Scientist: The target is a helix-turn-helix transcriptional regulator from Mediterraneibacter.

Target sequence: MLEYKSTEQFLHDYRKYLNEKGITNAHVARKMNISPQQLQNIFKKKQLNIIDLKKLCNAIDLEFIIDIKARE

Starting nanobody, numbered sequentially like the target: QVQLVESGGGLVQAGGSLRLSCAASGYTSSIDNMGWFRQAPGKEREGVAAMYWDDGYALYADSVKGRFTISRDKGKNTVYLQMDSLKPEDTATYYCAAITDEPDYRGKRHWGQGTQVTVSS

Computed backbone of the complex, before any changes:
């Protein structure tokens, strides 16, 4: 399970997940319909929007879920 | 298609250091990343460190972070693992691994033969 705590940690964990599953950067770029350079630019971002997060997850068949809970 | 040859293993006392090397040969232009796995007797093979080939981004297992450093020499198609502050728990066969991009959108993982690292107390 990948968890978003910060952009840097998420991208680290995402790339670690790719490595563990044997999924290449080229595969992710093809699934997202972007160039390899555009994917590298995403990996360098200091912030990711929800659209980017959803696209990255969809590229490797992960369900993107946001859960908002009331504070008690 | 891609051959991986490890070297640098051995016997070392706890607190010591070793440096592993892994050279890739054959069809190396499709390498996405290279790295290291290890397997102790009776345990499953686990990832230790990996490096993405084009930008040098490094990944580490939590158990080795801060003690091990992965690096590469692209010109020699070689990845290195500097292992410092070694513990008896690091005793394992260390395997070089590479992932290549394949025409059918699948990554293919290649393994070296392994090199033994033994850390004595």

Colleague: Every structure and effect here is computed, with binding compared between predicted interfaces rather than measured.

Scientist: With the starting nanobody as the current lead, how does a design with leucine in place of Ala50, in CDR2, bind?

Colleague: Far more weakly, the prediction says. Ala50 only grazes the target's Asn19, and with leucine no reliable binding pose emerges. There may be too little room for a larger side chain.

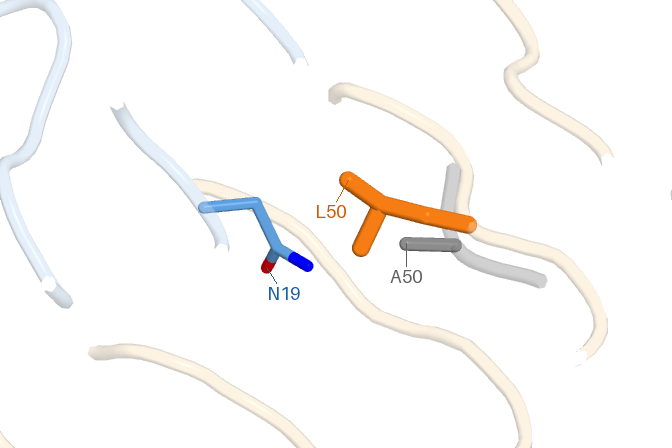
Leucine in place of Ala50 near the target's Asn19, with the old side chain gray, the new one orange and target residues blue. In every panel, a dashed line is a polar contact in that particular model; the description keeps to bonds found in a majority of the models.

Scientist: Does asparagine in place of Asp54, also in CDR2, give a tighter hold?

Colleague: Seemingly not; the predicted grip stays similar. Either residue just brushes the target's Gln40, so the negative charge appears to contribute little.

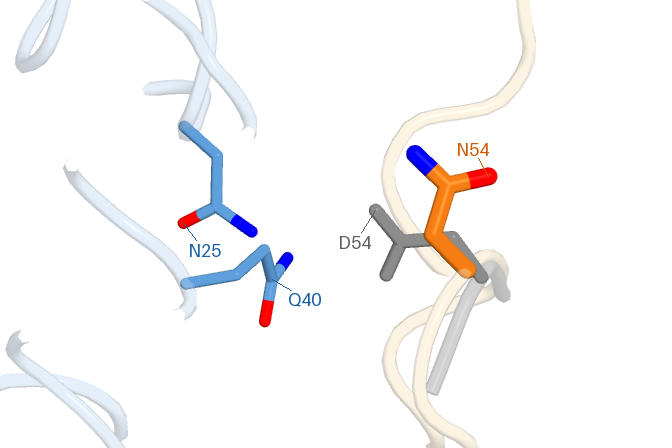
Asparagine in place of Asp54, with the target's Asn25 and Gln40.

Scientist: Does asparagine in place of Thr100, in CDR3, strengthen or weaken the complex?

Colleague: Neither, as modelled. Both small polar side chains make only glancing contact with the target's Thr24, leaving little to gain or lose.

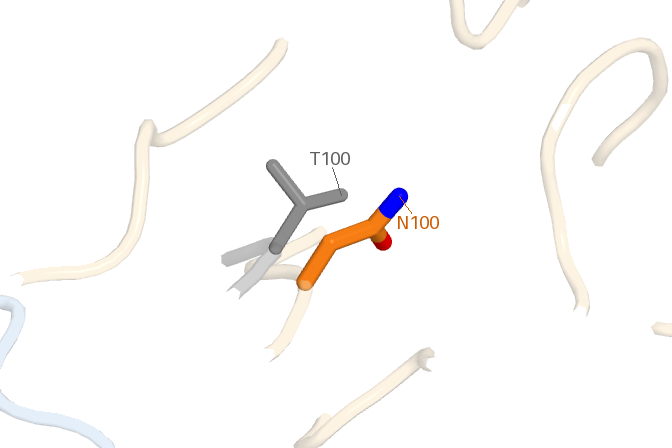
Asparagine in place of Thr100, with no target residue near enough to draw.

Scientist: If arginine in place of Gly107, in CDR3, were the only difference, would binding stay the same?

Colleague: No, it is predicted to decrease. Gly107 lies lightly against the target's loop residues Gly22 and Thr24, and the arginine design has no dependable pose. Glycine's small size and flexible backbone may suit this close approach.

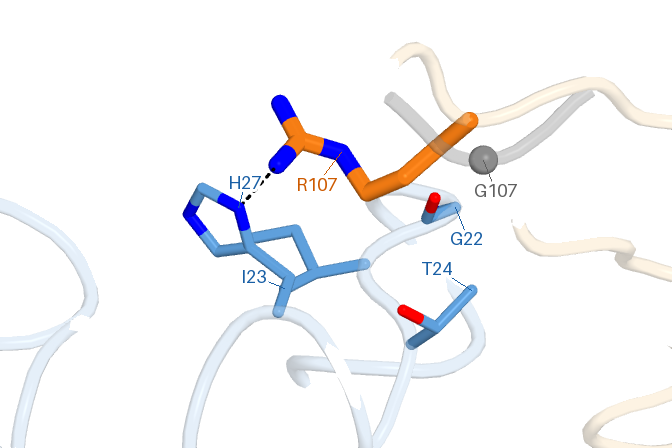
Arginine in place of Gly107, with the target's Gly22, Ile23, Thr24 and His27.

Scientist: Is a design with phenylalanine in place of Tyr52 and glycine in place of Tyr57, both in CDR2, a stronger binder?

Colleague: No, it is predicted to be much weaker. In the current lead, Tyr52 hydrogen-bonds to the backbone of the target's Arg15 and rests against Arg15 and Asn25. Tyr57 hydrogen-bonds to the target's His12 and lies against His12 and Arg15. Phenylalanine lacks the hydroxyl, glycine removes the whole side chain, and the pose becomes uncertain. The two effects can't be separated.

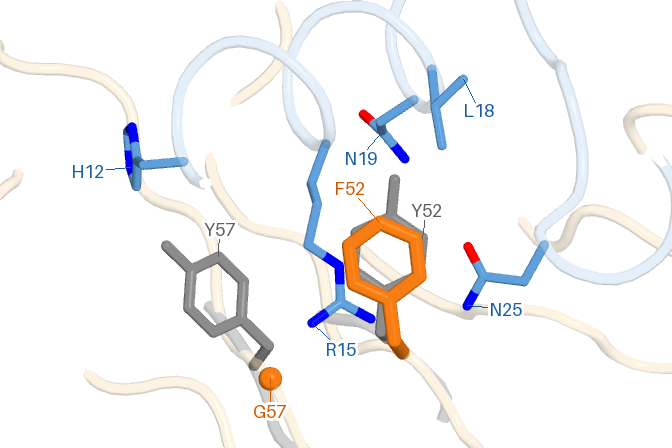
Phenylalanine in place of Tyr52 and glycine in place of Tyr57, with the target's His12, Arg15, Leu18, Asn19 and Asn25.

Scientist: Is complex formation favored or disfavored by glutamine in place of Leu59, in CDR2?

Colleague: Strongly disfavored in the prediction. Leu59 nestles against the target's Lys16 and Asn19, while glutamine yields no convincing pose. Lysine has a long hydrocarbon stem, which a nonpolar leucine probably covers better than an amide can.

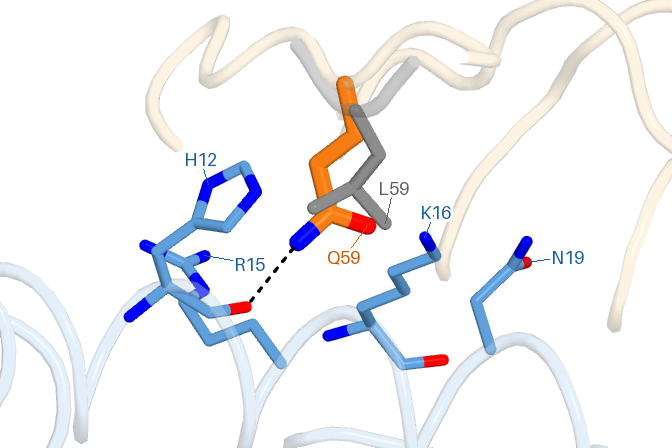
Glutamine in place of Leu59, with the target's His12, Arg15, Lys16 and Asn19.

Scientist: How does lysine in place of Asp101, in CDR3, compare with the current lead?

Colleague: It is expected to bind more weakly. Asp101 forms a salt bridge with the target's Arg30, hydrogen-bonds to Thr24 and sits against Thr24 and Ala26. No trustworthy pose is found with lysine, plausibly because it brings a positive charge toward Arg30.

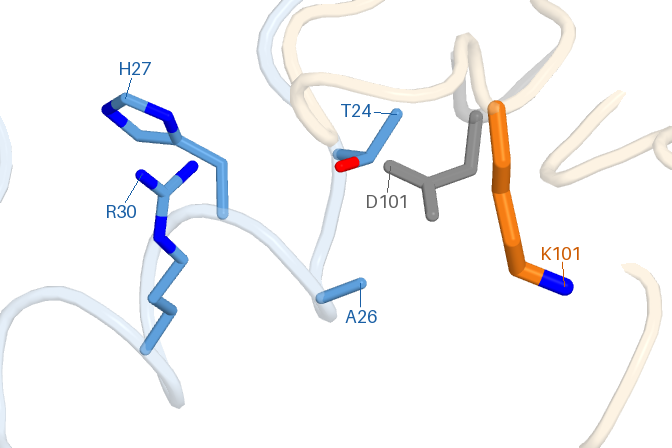
Lysine in place of Asp101, with the target's Thr24, Ala26, His27 and Arg30.

Scientist: Does a design with glutamine in place of Tyr57 hold on more tightly?

Colleague: Seemingly not; its predicted grip loosens greatly, and its placement on the target is uncertain. Glutamine can form hydrogen bonds, but it lacks the flat ring that tyrosine lays against the target's His12 and Arg15. That suggests polarity alone isn't enough.

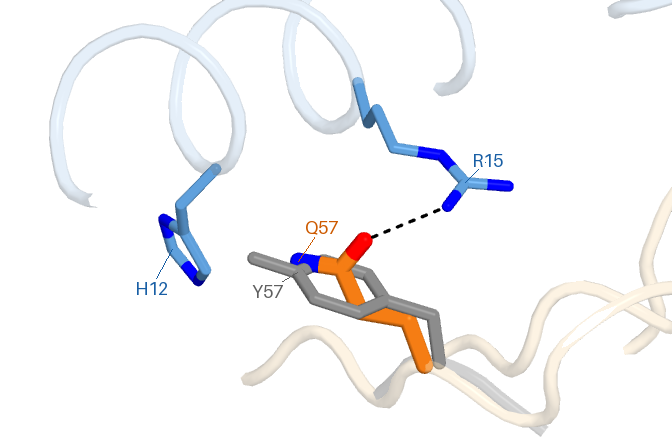
Glutamine in place of Tyr57, with the target's His12 and Arg15.

Scientist: In CDR3, do leucine in place of Tyr105 and arginine in place of Gly107 together strengthen or weaken the complex?

Colleague: They weaken it in the model. Leucine keeps Tyr105's contact with the target's Arg30, but the hydrogen bond from its backbone to His27 is gone. Arg107 now finds a place against the target's Gly22 and Ile23, hydrogen-bonding to the Gly22 backbone. So arginine can fit, though new contacts don't guarantee a better interface. It is also unfavorable alone, so leucine's own effect is unclear.

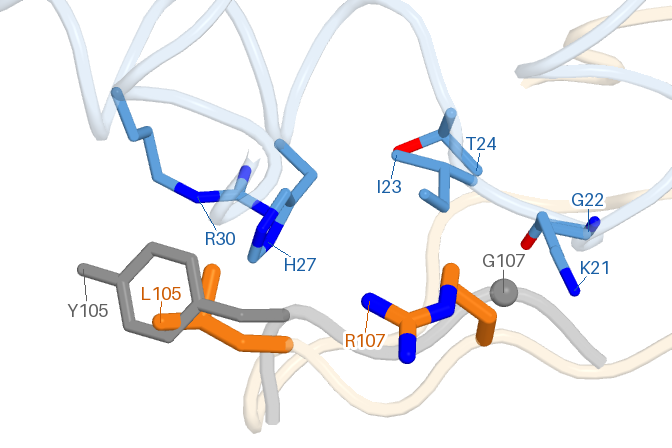
Leucine in place of Tyr105 and arginine in place of Gly107, with the target's Lys21 through Thr24, His27 and Arg30.

Scientist: With only proline in place of Asp104, in CDR3, would binding remain the same?

Colleague: No, it is predicted to increase, and this design becomes the current lead. Neither residue touches the target consistently. Elsewhere, the binder's Tyr52 gains a hydrogen bond to the backbone of the target's Asn19, while the binder's Arg106 comes near the target's similarly charged Arg30. These contacts don't clearly explain the gain. Proline restricts the backbone and may steady the loop in a useful shape.

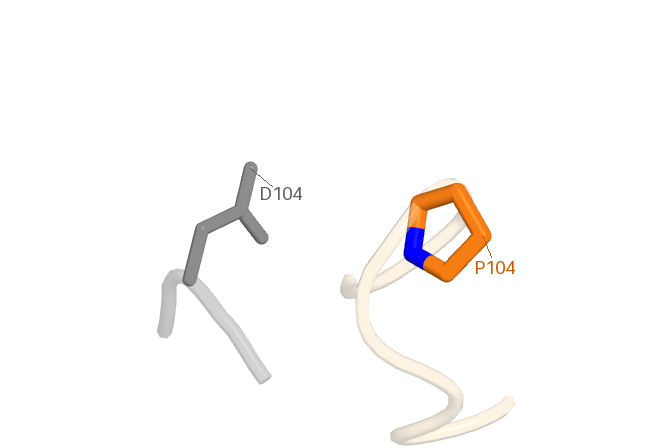
Proline in place of Asp104, with the old binder laid onto the new pose and no target residue near enough to draw.

Scientist: Keeping Pro104, does serine in place of Leu59 make a stronger binder?

Colleague: No, a far weaker one by prediction. Serine only skims the target's His12 and Lys16, losing leucine's close fit against Lys16 and Asn19. The binder's Ile99 picks up the target's Asn19, and its Arg106 leaves Arg30 for Ile23 and the Thr24 backbone, without compensating. As with glutamine, a polar residue seems a poor substitute for leucine's nonpolar bulk.

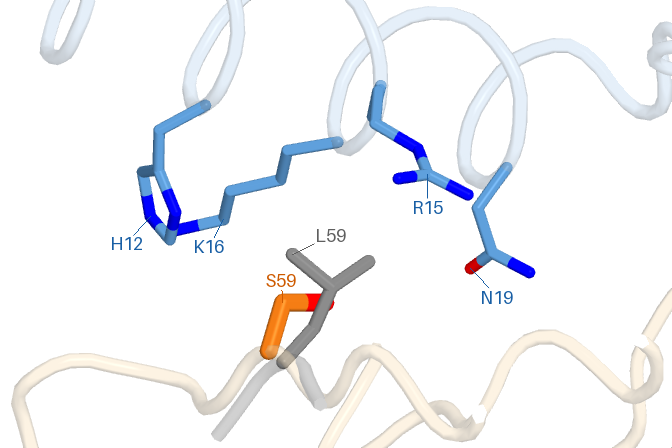
Serine in place of Leu59, with the target's His12, Arg15, Lys16 and Asn19.

Scientist: With Pro104 present, is complex formation favored or disfavored by glutamine in place of Tyr57?

Colleague: Again heavily disfavored, as computed. Gln57 still leans on the target's Arg15 but loses both the hydrogen bond and the packing with His12. The binder's Asp54 gains a salt bridge to Arg15 and its Leu59 reaches His12, yet these apparently cannot replace the ring.

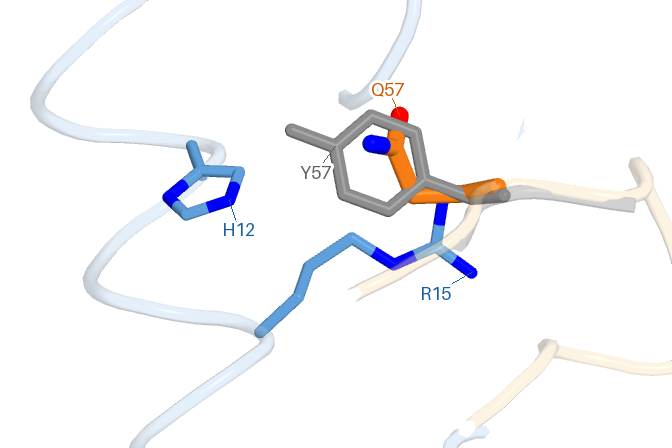
Glutamine in place of Tyr57 in the Pro104 design, with the target's His12 and Arg15.

Scientist: How does a design with glutamate in place of Asp101 bind?

Colleague: More weakly than the current lead, by prediction. Glutamate keeps the salt bridge to the target's Arg30 and the contact with Ala26, but drops the hydrogen bond to Thr24. The binder's Tyr52 and Tyr57 also lose their hydrogen bonds to the target's Asn19 and His12. Length seems to matter as well as charge, with the shorter aspartate serving both Thr24 and Arg30.

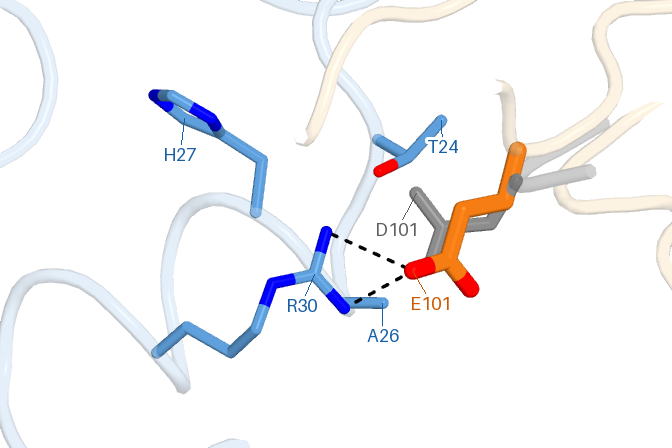
Glutamate in place of Asp101, with the target's Thr24, Ala26, His27 and Arg30.

Scientist: Do glutamate in place of Tyr57 and aspartate in place of Glu102, in CDR3, tighten the hold?

Colleague: Seemingly not; the modelled grip loosens. Glu57 rests on the target's Arg15 without forming a salt bridge, and loses His12. Position 102 has no stable contact either way. CDR3 gains some packing, including Pro103 on the target's Arg30, while the binder's Tyr52 loses its bond to Asn19. The missing ring fits the earlier results, but neither replacement is isolated here.

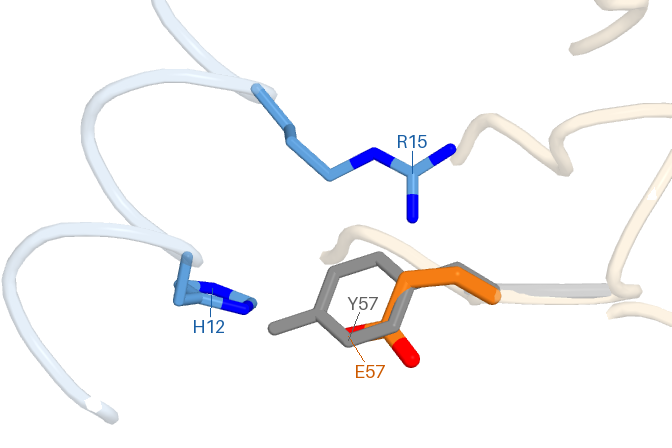
Glutamate in place of Tyr57, with the target's His12 and Arg15.

Scientist: Does serine in place of Asn33, in CDR1, strengthen or weaken the complex?

Colleague: It is predicted to strengthen it, making this design the current lead. Serine keeps the hydrogen bond to the target's Asn19, and the binder's Ile99 now settles against Asn19 too. The smaller side chain may allow a closer fit while preserving the polar contact.

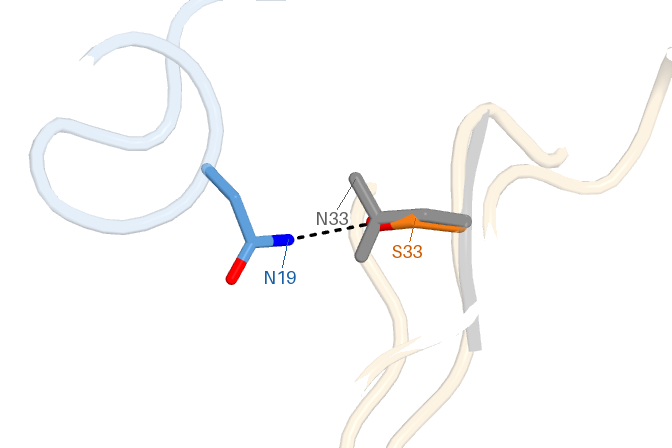
Serine in place of Asn33, with the target's Asn19.

Scientist: Keeping Ser33 and Pro104, would binding stay the same with glutamate in place of Asp54 and leucine in place of Ile99, in CDR3?

Colleague: No, it is expected to increase, and both are carried forward. Glu54 still only grazes the target's Gln40. Leu99 keeps the target's Gly22 and trades Asn19 for Thr24. The binder's Arg106 moves away from Arg30 to lie against the target's Ile23, with a backbone-to-backbone hydrogen bond to Thr24. The backbone of framework residue Tyr60 bonds to the target's Lys16, although Tyr52 loses its bond to Asn19. Leucine's different branching may help seat CDR3, but neither replacement can be credited alone.

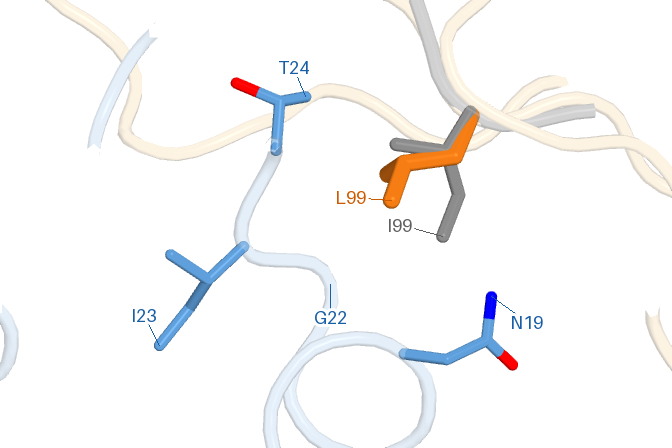
Leucine in place of Ile99, with the target's Asn19, Gly22, Ile23 and Thr24.

Scientist: Which design is best overall?

Colleague: That one, with Ser33, Glu54, Leu99 and Pro104. It has a confidently modelled interface and is predicted to bind far better than the start.

Its sequence is: QVQLVESGGGLVQAGGSLRLSCAASGYTSSIDSMGWFRQAPGKEREGVAAMYWEDGYALYADSVKGRFTISRDKGKNTVYLQMDSLKPEDTATYYCAALTDEPPYRGKRHWGQGTQVTVSS

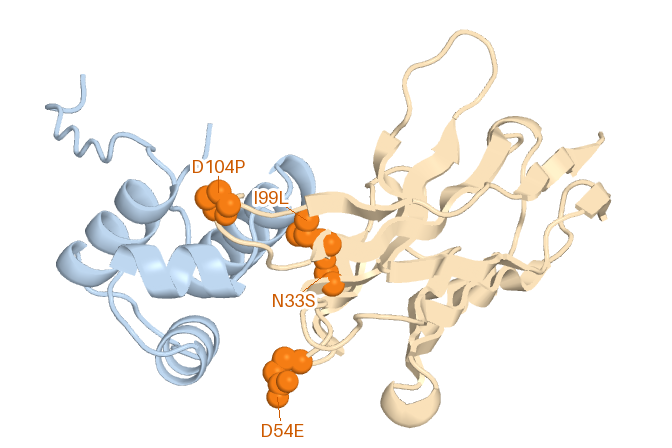
The whole final complex, with the target pale blue, the binder pale orange and side chains that differ from the start as orange spheres.

Scientist: What does this target want from a binder?

Colleague: Along the target's helix from His12 to Asn19, the predictions favor aromatic and nonpolar packing supported by polar contacts. On the binder, that means tyrosine at 57, leucine at 59 and a small hydrogen-bonding serine at 33. Tyr52 and Asp55 also engage the target's Arg15, the aspartate through a salt bridge, though neither is varied alone.

Around the target's Gly22 to Arg30, they favor a short acidic side chain at binder position 101, proline at 104 and glycine at 107, with Leu99 providing nonpolar contact. The binder's Asp32, Arg106 and Gly107 hydrogen-bond to the target's backbone here, as Arg109 does at Asn19. Binder positions 54 and 100 appear to tolerate modest changes.

The predictions argue against leucine's bulk at 50, losing the ring at 57, polar residues at 59, a longer or positive side chain at 101, and arginine at 107.